The target is a DUF4440 domain-containing protein from Arthrobacter: MGNTASTVHFHDQYLAAWNQAMATGDSTPIEACLASGYHGWLGSSADAAEPFDGEGARKGFRDTVQALQGSTVHAGFRTVAPRGREEAVVFYEMTYRNKGEITARALLMESWRLEDSRWLLCRDVTEVNVGQPGV

The starting binder is an antibody Fv: VH: QVQLVQSGAEVKKPGASVKVSCKASGYSLTGWLMHWVRQAPGQGLEWVGWILKGLNSTFYAQKFRGRVTMTRDTSISTAYMELSRLRSDDTAVYYCARLPNSEYVGDDTYWGRGTLVTVSS VL: QAVLTQPPSVSGAPGQRVTISCTGSSSNIGGGKPVHWYQQLPGTAPKLLIYGNNKRRSGVPDRFSGSKSGTSASLAITGLQAEDEADYYCQSRDSSSKVYVFGGGTQLTVL

Folding the sequences together gives this model.
């Protein structure tokens, strides 16, 4: 039988890794989800997108979880789009919350691949500093 | 290599504001947190606050809340610190810095050369 | 307010060993937060020497070493040289206030 496991499950695990890292200030659980060729882009509505490689992302994740320690992340409007059995693309809005209050919002598009029975993040695009939908 | 290039020295009167800039040069910065640290003449290092790249979140030492604003412009790889209602005891060298964020990676730590801000009547 | 306390000055002769202490509290050093050490030569920006309590930055001689025990940390310099004359700062993060905190600094005189 082919792989019939829910692809949404791996992404729930990724969000849990973020929340674990936010609680401790240790980004290791997020970094463990990255593929060896991972890279991405970071942009905002006022700025051009800036590319970064895996080492740049690891440094950025460390800074983020240390700076925002105690906050939680939540995904909304999430769509997991399979690309065959071993690939998926995920679109979602990530909200950052402190004491239940939304303090920041980002839009994400992520490429995921199943490697050695593990789902790994291969690429993402993050657009930060977005408002509520319809603004 | 990576350098943090700061704006030139400023002389201000009490009550004025100053805005210091910090531009990354070399290649794209990989760390997301920029710290500001000041040092009054003959004194030690005093942490002012940080700004988080991407989310533009800020966090300031209590002493500066209400007077300091940190911003950035990623299109020119530049961070800013603005300090308002200046007093004579704000006279200091103001540094931008990347500080260690891991127990095993220290090579991504960089300091600007500093910007002297002098506040005098 | 979080405070890291260092002696204001230390001195030693060339070739000797000196130590510089950094004392914090259970909310920072004693709470598992790493300690970093910086050297500042006159008229220059601080330079990282030790990070993560005991790891030397690339290019820092092995005569510099760091350690941590309880609520305190220590920078040791062996084989003291004239060029070691500088100000030294410890730095950590305070978990209760979320601030980054520097020690008051220690002036090392070599003679």
């Amino acid at each position: 039988m082919g792989n019939t496991a829910s692809t949404v499950h791996f992404h729930d695990q990724y969000l849990a890794a973020w929340n674990q890292a936010m609680a401790t200030g240790d980004s290791t659980p997020i970094e463990a989800c990255l593929a060896s060729g991972y890279h991405g882009w970071l942009g905002s509505s006022a700025d051009a997108a800036e590319p970064f490689d895996g080492e740049g992302a690891r440094k950025g994740f460390r800074d983020t979880v240390q700076a925002l320690q105690g906050s939680t992340v939540h995904a909304g409007f999430r769509t997991v789009a399979p690309r065959g059995r071993e690939e998926a693309v995920v679109f979602y809005e990530m909200t950052y919350r402190n004491k239940g209050e939304i303090t920041a919002r980002a839009l994400l598009m992520e490429s995921w691949r199943l490697e050695d029975s593990r789902w790994l993040l291969c690429r993402d695009v993050t657009e930060v500093n977005v408002g509520q939908p319809g603004v | 290599q990576v350098q943090l290039v700061q704006s030139g020295a400023e002389v201000k009167k009490p009550g004025a504001s100053v805005k210091v800039s910090c531009k990354a040069s070399g290649y794209s910065l990989t760390g997301w947190l920029m710290h500001w640290v000041r040092q009054a003449p003959g004194q030690g290092l005093e942490w002012v606050g940080w700004i988080l790249k991407g989310l533009n979140s800020t966090f300031y030492a209590q002493k500066f809340r209400g007077r300091v604003t940190m911003t950035r412009d990623t299109s020119i790889s530049t961070a800013y610190m603005e300090l308002s209602r200046l007093r004579s005891d704000d006279t200091a060298v103001y540094y931008c810095a990347r500080l260690p964020n891991s127990e095993y990676v220290g090579d991504d730590t960089y300091w600007g050369r500093g910007t002297l801000v002098t506040v005098s009547s | 307010q979080a405070v890291l306390t260092q002696p204001p000055s230390v001195s030693g002769a060339p070739g000797q060993r000196v130590t510089i202490s950094c004392t914090g509290s259970s909310s920072n050093i004693g709470g598992g937060k790493p300690v970093h050490w910086y050297q500042q030569l006159p008229g220059t920006a601080p330079k990282l020497l030790i990070y993560g309590n005991n790891k030397r930055r690339s290019g820092v001689p092995d005569r510099f070493s760091g350690s941590k025990s309880g609520t305190s940390a220590s920078l040791a310099i062996t084989g003291l040289q004239a060029e070691d004359e500088a100000d030294y700062y410890c730095q950590s993060r305070d978990s209760s206030s979320k601030v980054y905190v520097f020690g008051g600094g220690t002036q090392l005189t070599v003679l």

The site centers on a target helix that presents Lys59, Arg62, Asp63, Thr64 and Gln66 beside a hydrophobic patch at Ala67 and Leu68. Nearby strands contribute Leu42, Glu50 and Tyr96, and loops add Asp26 and Gln69. VH makes most of the starting contacts, while VL reaches the end of the helix.

Binder residues are labeled VH or VL, and numbering runs sequentially along each chain. All structures here are computer models, and every effect on binding is predicted from them rather than measured.

## Step 1: VH position 53

Mutating VH Lys53 to Asn greatly weakens predicted affinity. The CDR-H2 lysine forms a salt bridge with target Glu50, whereas the variant cannot be placed reliably on the target. Asparagine is shorter and uncharged, so it probably cannot replace that link. The starting design stays.

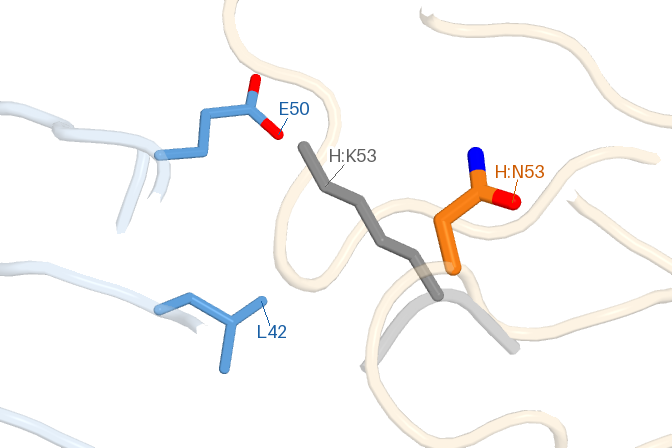
VH Lys53 to Asn, overlaid on the earlier pose near target Leu42 and Glu50, with the old side chain gray, the new one orange and target residues blue. Here and below, any dashes link polar atoms that lie close in one sampled model; the description keeps to bonds found in a majority of the models.

## Step 2: VL position 33

I'd call VL Lys33 to Gln a big winner for predicted binding. Both side chains only graze target Gln69 from CDR-L1, so the local contacts do not explain the gain. Elsewhere, VL Lys98 picks up a hydrogen bond to target Asn98. This becomes the best design so far.

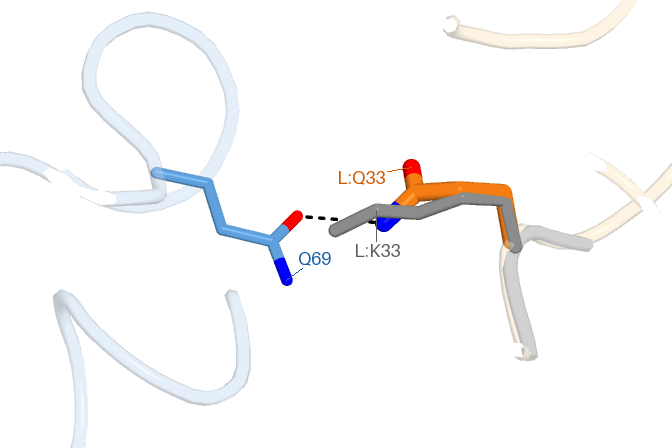
VL Lys33 to Gln beside target Gln69, with the old binder overlaid on the new pose.

## Step 3: VH position 50

The outcome of VH Trp50 to Ile is a large predicted loss of binding. The CDR-H2 tryptophan rests against target Ala67 and Leu68, and with isoleucine no dependable binding arrangement emerges. Hydrophobicity alone seems insufficient, and covering this patch may take the broad indole ring. The mutation is dropped.

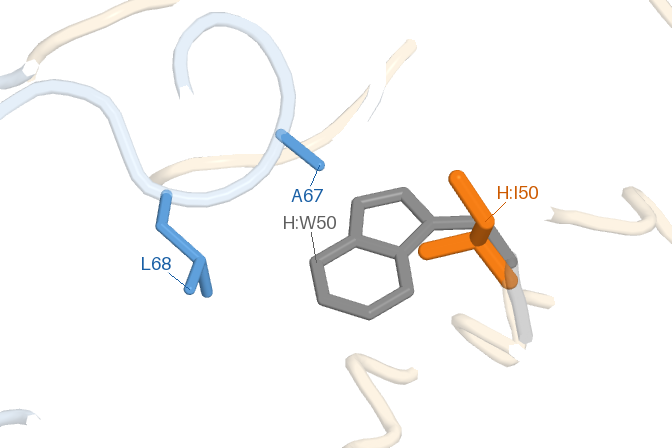
VH Trp50 to Ile beside target Ala67 and Leu68.

## Step 4: VH 50 and 101, VL 33 and 93

With VH Trp50 to Met, VH Asn101 to Lys, VL Gln33 to Tyr and VL Arg93 to Leu, predicted binding deteriorates sharply relative to the best design so far.

The new complex is too uncertain to read. Besides the tryptophan, the mutations remove the VH Asn101 side chain that hydrogen bonds to target Asp63, and the VL arginine that bonds to the backbone of target Gln66 and Ala67. Any of these losses could contribute, and the set is discarded.

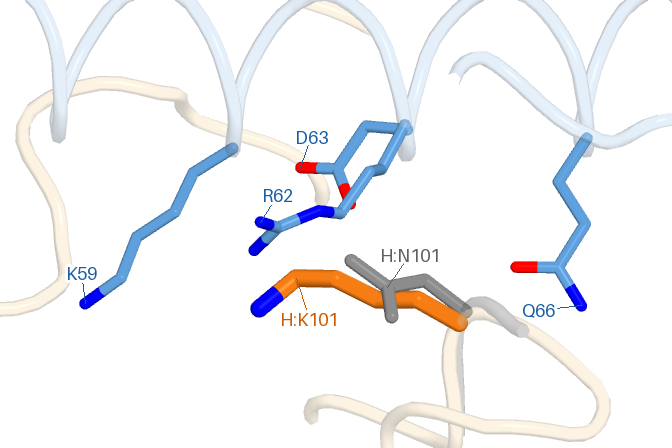
VH Asn101 to Lys, overlaid on the earlier pose near target Lys59, Arg62, Asp63 and Gln66.

## Step 5: VH 53 and 54, VL 93 and 98

Together, VH Lys53 to His, VH Gly54 to Pro, VL Arg93 to Tyr and VL Lys98 to Asn weaken predicted affinity.

The proline packs against target Leu42 and the tyrosine against target Gln69. However, the salt bridge to target Glu50 goes, as do the hydrogen bonds from both mutated CDR-L3 residues. The added packing apparently fails to repay the lost polar contacts, and nothing is kept.

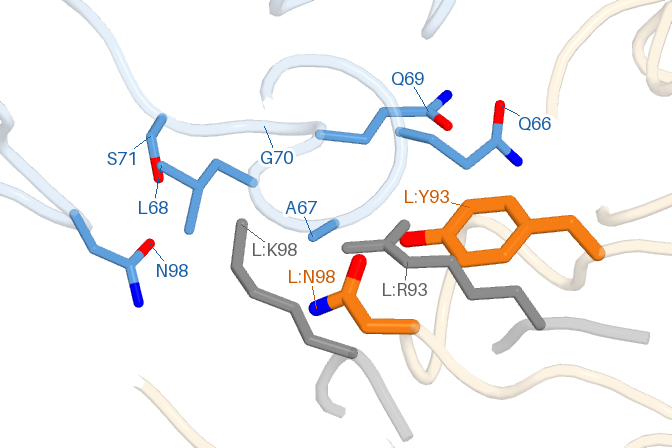
VL Arg93 to Tyr and VL Lys98 to Asn, with target Gln66 through Ser71 and Asn98.

## Step 6: VH 53 and 104, VL 33 and 98

I'd call the combination of VH Lys53 to His, VH Tyr104 to Asp, VL Gln33 to Lys and VL Lys98 to Asn roughly neutral for predicted binding.

Neither new VH residue holds a lasting target contact, so the bridge to target Glu50 is lost, and VL Asn98 gives up the lysine's hydrogen bonds. The restored VL Lys33 now bonds to target Gln69, though that hardly explains why the losses are tolerated. The step 2 design stays.

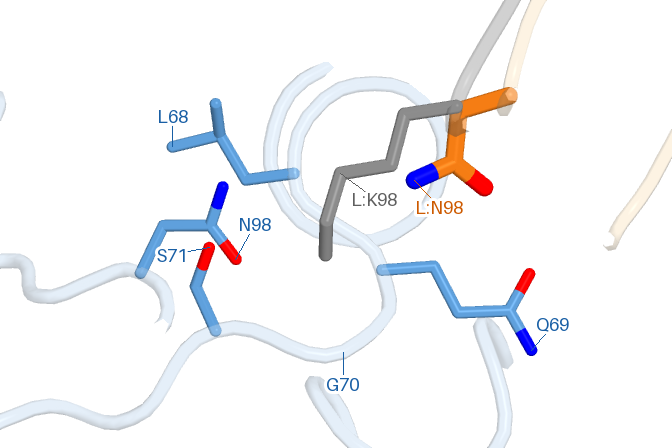
VL Lys98 to Asn, with target Leu68 through Ser71 and Asn98.

## Step 7: VH position 53

VH Lys53 to Tyr results in a loss of predicted binding. Lysine lies against target Leu42 and pairs with target Glu50, while tyrosine finds no stable partner. A salt bridge from VH Arg72 to target Asp47 also disappears. A rigid, neutral ring seems a poor substitute for a flexible cation here, so lysine remains.

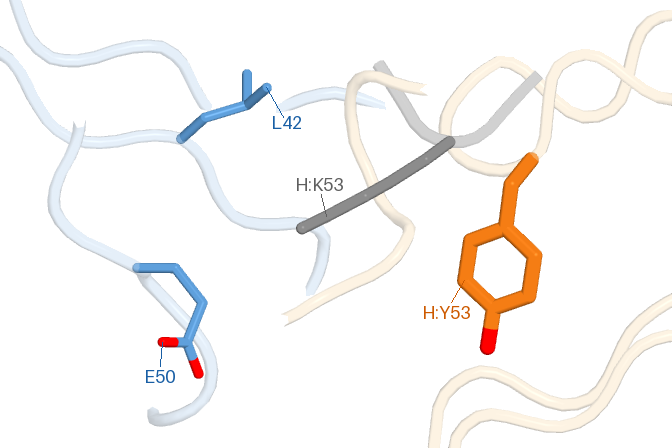
VH Lys53 to Tyr near target Leu42 and Glu50.

## Step 8: VH 29, 52 and 102, VL 100

After VH Leu29 to Ile, VH Leu52 to Asn, VH Ser102 to Gly and VL Tyr100 to Arg, computed binding falls far below that of the best design so far.

The variant has no trustworthy placement and is set aside. Previously, VH Leu29 packs against target Phe52, VH Leu52 against target Asp63, Thor64 and Leu68, and the VH Ser102 backbone bonds to target Gln66. Making the central VH Leu52 polar is a plausible cause, but it is not tested alone.

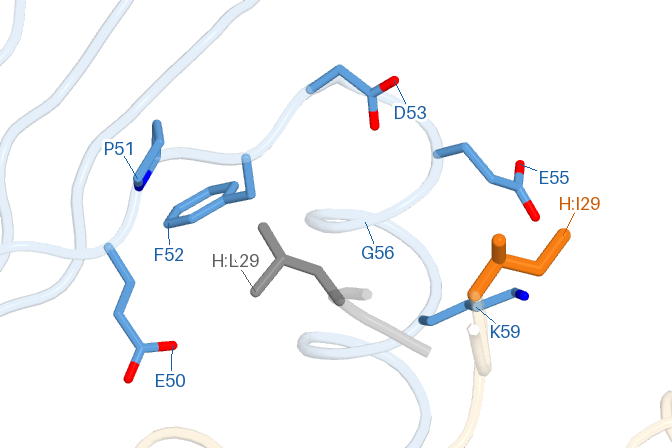
VH Leu29 to Ile, overlaid on the earlier pose near target Glu50, Phe52, Gly56 and Lys59.

## Step 9: VH 27 and 53, VL 93

Combining VH Tyr27 to Phe, VH Lys53 to Asp and VL Arg93 to Ile severely weakens modelled affinity.

The binder sits differently, and VL Ile93 only brushes target Ala23, in place of the arginine's bonds to the helix backbone. VH Asp53 loses the bridge to target Glu50 and may be repelled by it. VH position 27 has no persistent contact either way. None of these carries forward.

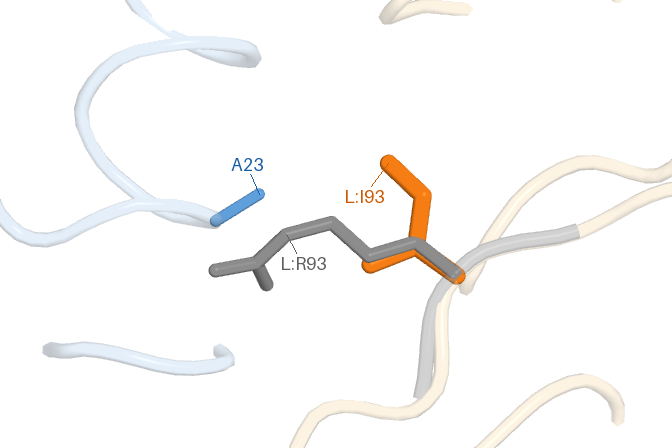
VL Arg93 to Ile near target Ala23, with the old binder overlaid on the new pose.

## Step 10: VH 27, 29, 50 and 54

I'd call the set of VH Tyr27 to Thr, VH Leu29 to Ile, VH Trp50 to Thr and VH Gly54 to Glu a loser for predicted binding, by a wide margin.

VH position 29 lets go of target Phe52, and VH position 50 of target Ala67 and Leu68. The glutamate gains a hydrogen bond to target Thr64, but the lost hydrophobic packing likely outweighs it. The step 2 design again stays.

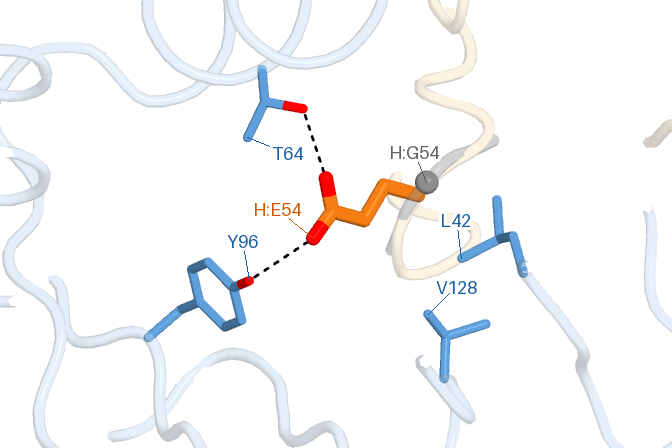
VH Gly54 to Glu among target Leu42, Thr64, Tyr96 and Val128.

## Step 11: VH 53 and 104, VL 98

The outcome of VH Lys53 to His, VH Tyr104 to Asn and VL Lys98 to Asn is a predicted gain in binding.

Unlike in steps 5 and 6, histidine keeps the packing against target Leu42 and hydrogen bonds to target Glu50. VH Asn104 loses a faint contact with target Asp26, and VL Asn98 only skims the lysine's former partners, but VL Arg93 gains a bond to target Gln69. No single mutation can take the credit, and all three enter the best design so far.

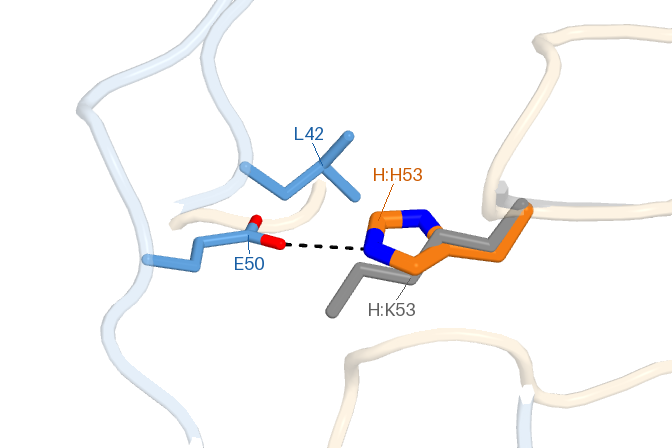
VH Lys53 to His beside target Leu42 and Glu50.

## Step 12: VH 53, 54, 104 and 105

With VH His53 to Lys, VH Gly54 to Ser, VH Asn104 to Tyr and VH Val105 to Asp, predicted binding improves on the best design so far.

Lysine restores the salt bridge to target Glu50, and serine adds a small hydroxyl that bonds to target Thr64. In CDR-H3, the returning tyrosine hydrogen bonds to target Asp26 and Thr28, while aspartate turns simple packing against target Arg62 into a salt bridge.

Elsewhere, VH Asp108 pairs with target Lys59. Target Asp47 loses its contacts with VH Thr74, but also its unfavorable closeness to VH Asp73. Better charge matching may underlie the gain, and all four mutations carry forward.

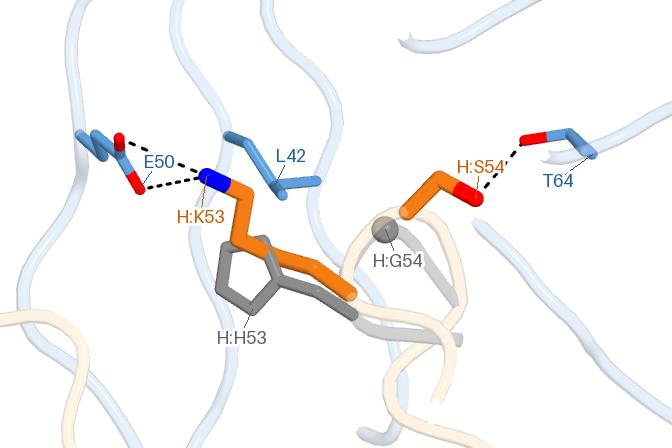
VH His53 to Lys and VH Gly54 to Ser, with target Leu42, Glu50 and Thr64.

## Step 13: VH 29, 52 and 102, VL 98

Introducing VH Leu29 to Arg, VH Leu52 to Asn, VH Ser102 to Asn and VL Asn98 to His greatly weakens predicted affinity.

No reliable complex emerges. VH Leu29 and VL Asn98 make only glancing contacts beforehand, and VH Ser102 bonds through its backbone. As in step 8, suspicion falls on losing the VH Leu52 packing against the helix, though this remains unproven. The step 12 design stays.

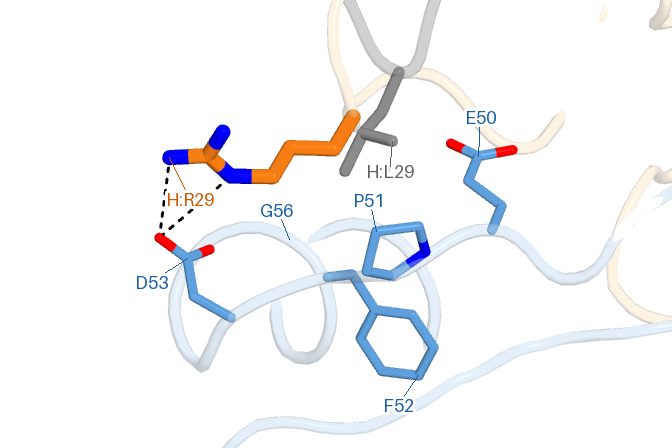
VH Leu29 to Arg near target Glu50 through Asp53 and Gly56.

## Step 14: VH 50, 53 and 54

I'd count VH Trp50 to Met, VH Lys53 to Arg and VH Ser54 to Arg as a losing combination for predicted binding.

Methionine reaches target Ala67 but no longer Leu68. The arginines pack against target Leu42 and Thr64, without the earlier salt bridge to target Glu50 or hydrogen bond to Thr64. Positive charge alone evidently does not secure that bridge. Extra packing on target Ala67 from VH Leu52 and VH Phe59 does not appear to compensate, and the set is dropped.

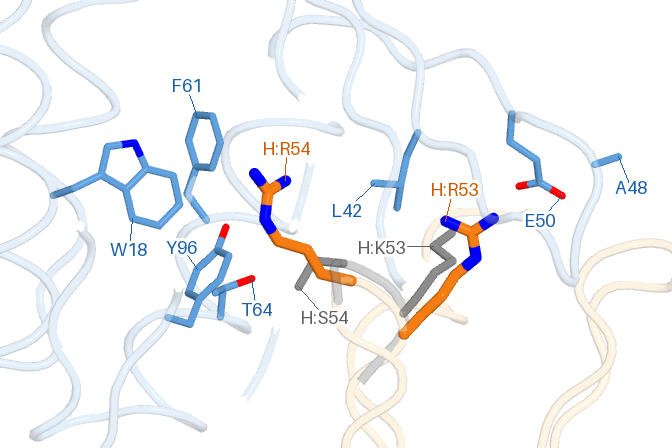
VH Ser54 to Arg and VH Lys53 to Arg, with target residues including Leu42, Glu50, Thr64 and Tyr96.

## Step 15: VH 50 and 105, VL 93

The outcome of VH Trp50 to Ile, VH Asp105 to Gln and VL Arg93 to Gln is a large loss of computed binding.

Isoleucine scarcely reaches target Ala67, and neutral VH Gln105 forfeits the salt bridge to target Arg62. VL Gln93 bonds to the target backbone at Gln66 instead of Gln69. VH Leu33 also loses its backbone bond to target Asp63 and its packing on Ala67, suggesting a looser grip along the helix. These mutations are not kept.

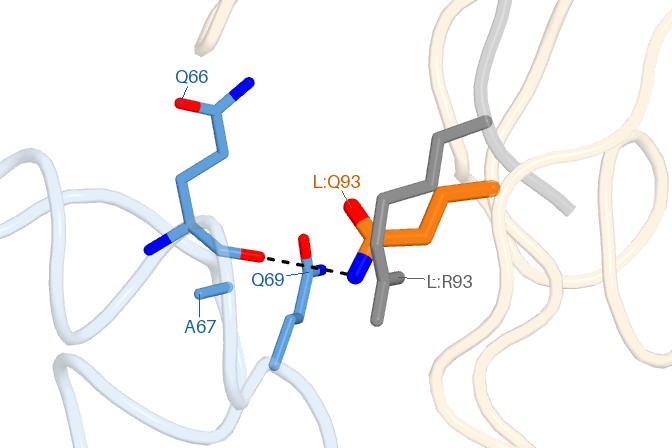
VL Arg93 to Gln beside target Gln66, Ala67 and Gln69.

## The best design and what the target wants

The step 12 design is the best overall, with far stronger predicted binding than the start. Its net mutations are VH Gly54 to Ser, VH Val105 to Asp, VL Lys33 to Gln and VL Lys98 to Asn.

Its sequence is: VH: QVQLVQSGAEVKKPGASVKVSCKASGYSLTGWLMHWVRQAPGQGLEWVGWILKSLNSTFYAQKFRGRVTMTRDTSISTAYMELSRLRSDDTAVYYCARLPNSEYDGDDTYWGRGTLVTVSS VL: QAVLTQPPSVSGAPGQRVTISCTGSSSNIGGGQPVHWYQQLPGTAPKLLIYGNNKRRSGVPDRFSGSKSGTSASLAITGLQAEDEADYYCQSRDSSSNVYVFGGGTQLTVL

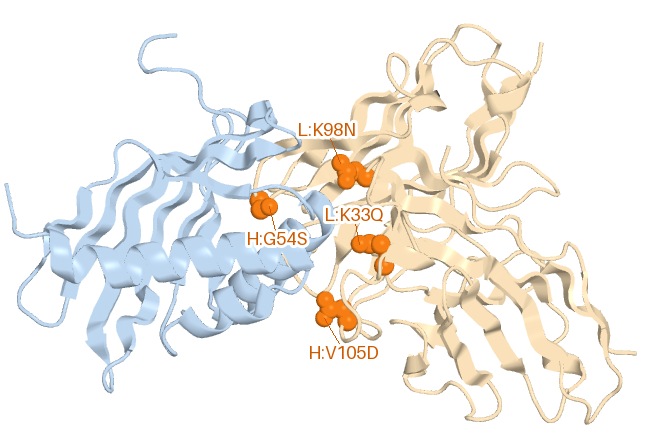
The whole final complex, with the target pale blue, the binder pale orange and side chains that differ from the start as orange spheres.

The predictions favor large hydrophobic side chains over the target helix. In the confidently modelled final interface, VH Trp32, Leu33, Trp50 and Leu52 cover its face from Lys59 to Leu68, while VH Leu55 rests on target Tyr96 and Ala104. Target Asp63 is held by a salt bridge from VH Arg98 and hydrogen bonds from VH Asn101 and the CDR-H1 backbone.

Around this core, they favor matched charges: VH Lys53 for target Glu50, VH Asp105 for target Arg62 and VH Asp108 for target Lys59. Histidine can also serve at VH 53 in some combinations. Hydrogen bonding groups complete the rim, with VH Ser54 at target Thr64, VH Tyr104 at target Asp26 and Thr28, and VL Gln33 and Arg93 at target Gln69. Of the retained mutations, only glutamine at VL 33 shows its predicted benefit in isolation.

The predictions argue most directly against isoleucine at VH 50 and asparagine or tyrosine at VH 53. Other smaller residues at VH 50, an acid at VH 53, a polar residue at VH 52 and replacements for VL Arg93 also look best avoided, although that evidence comes only from combined mutations.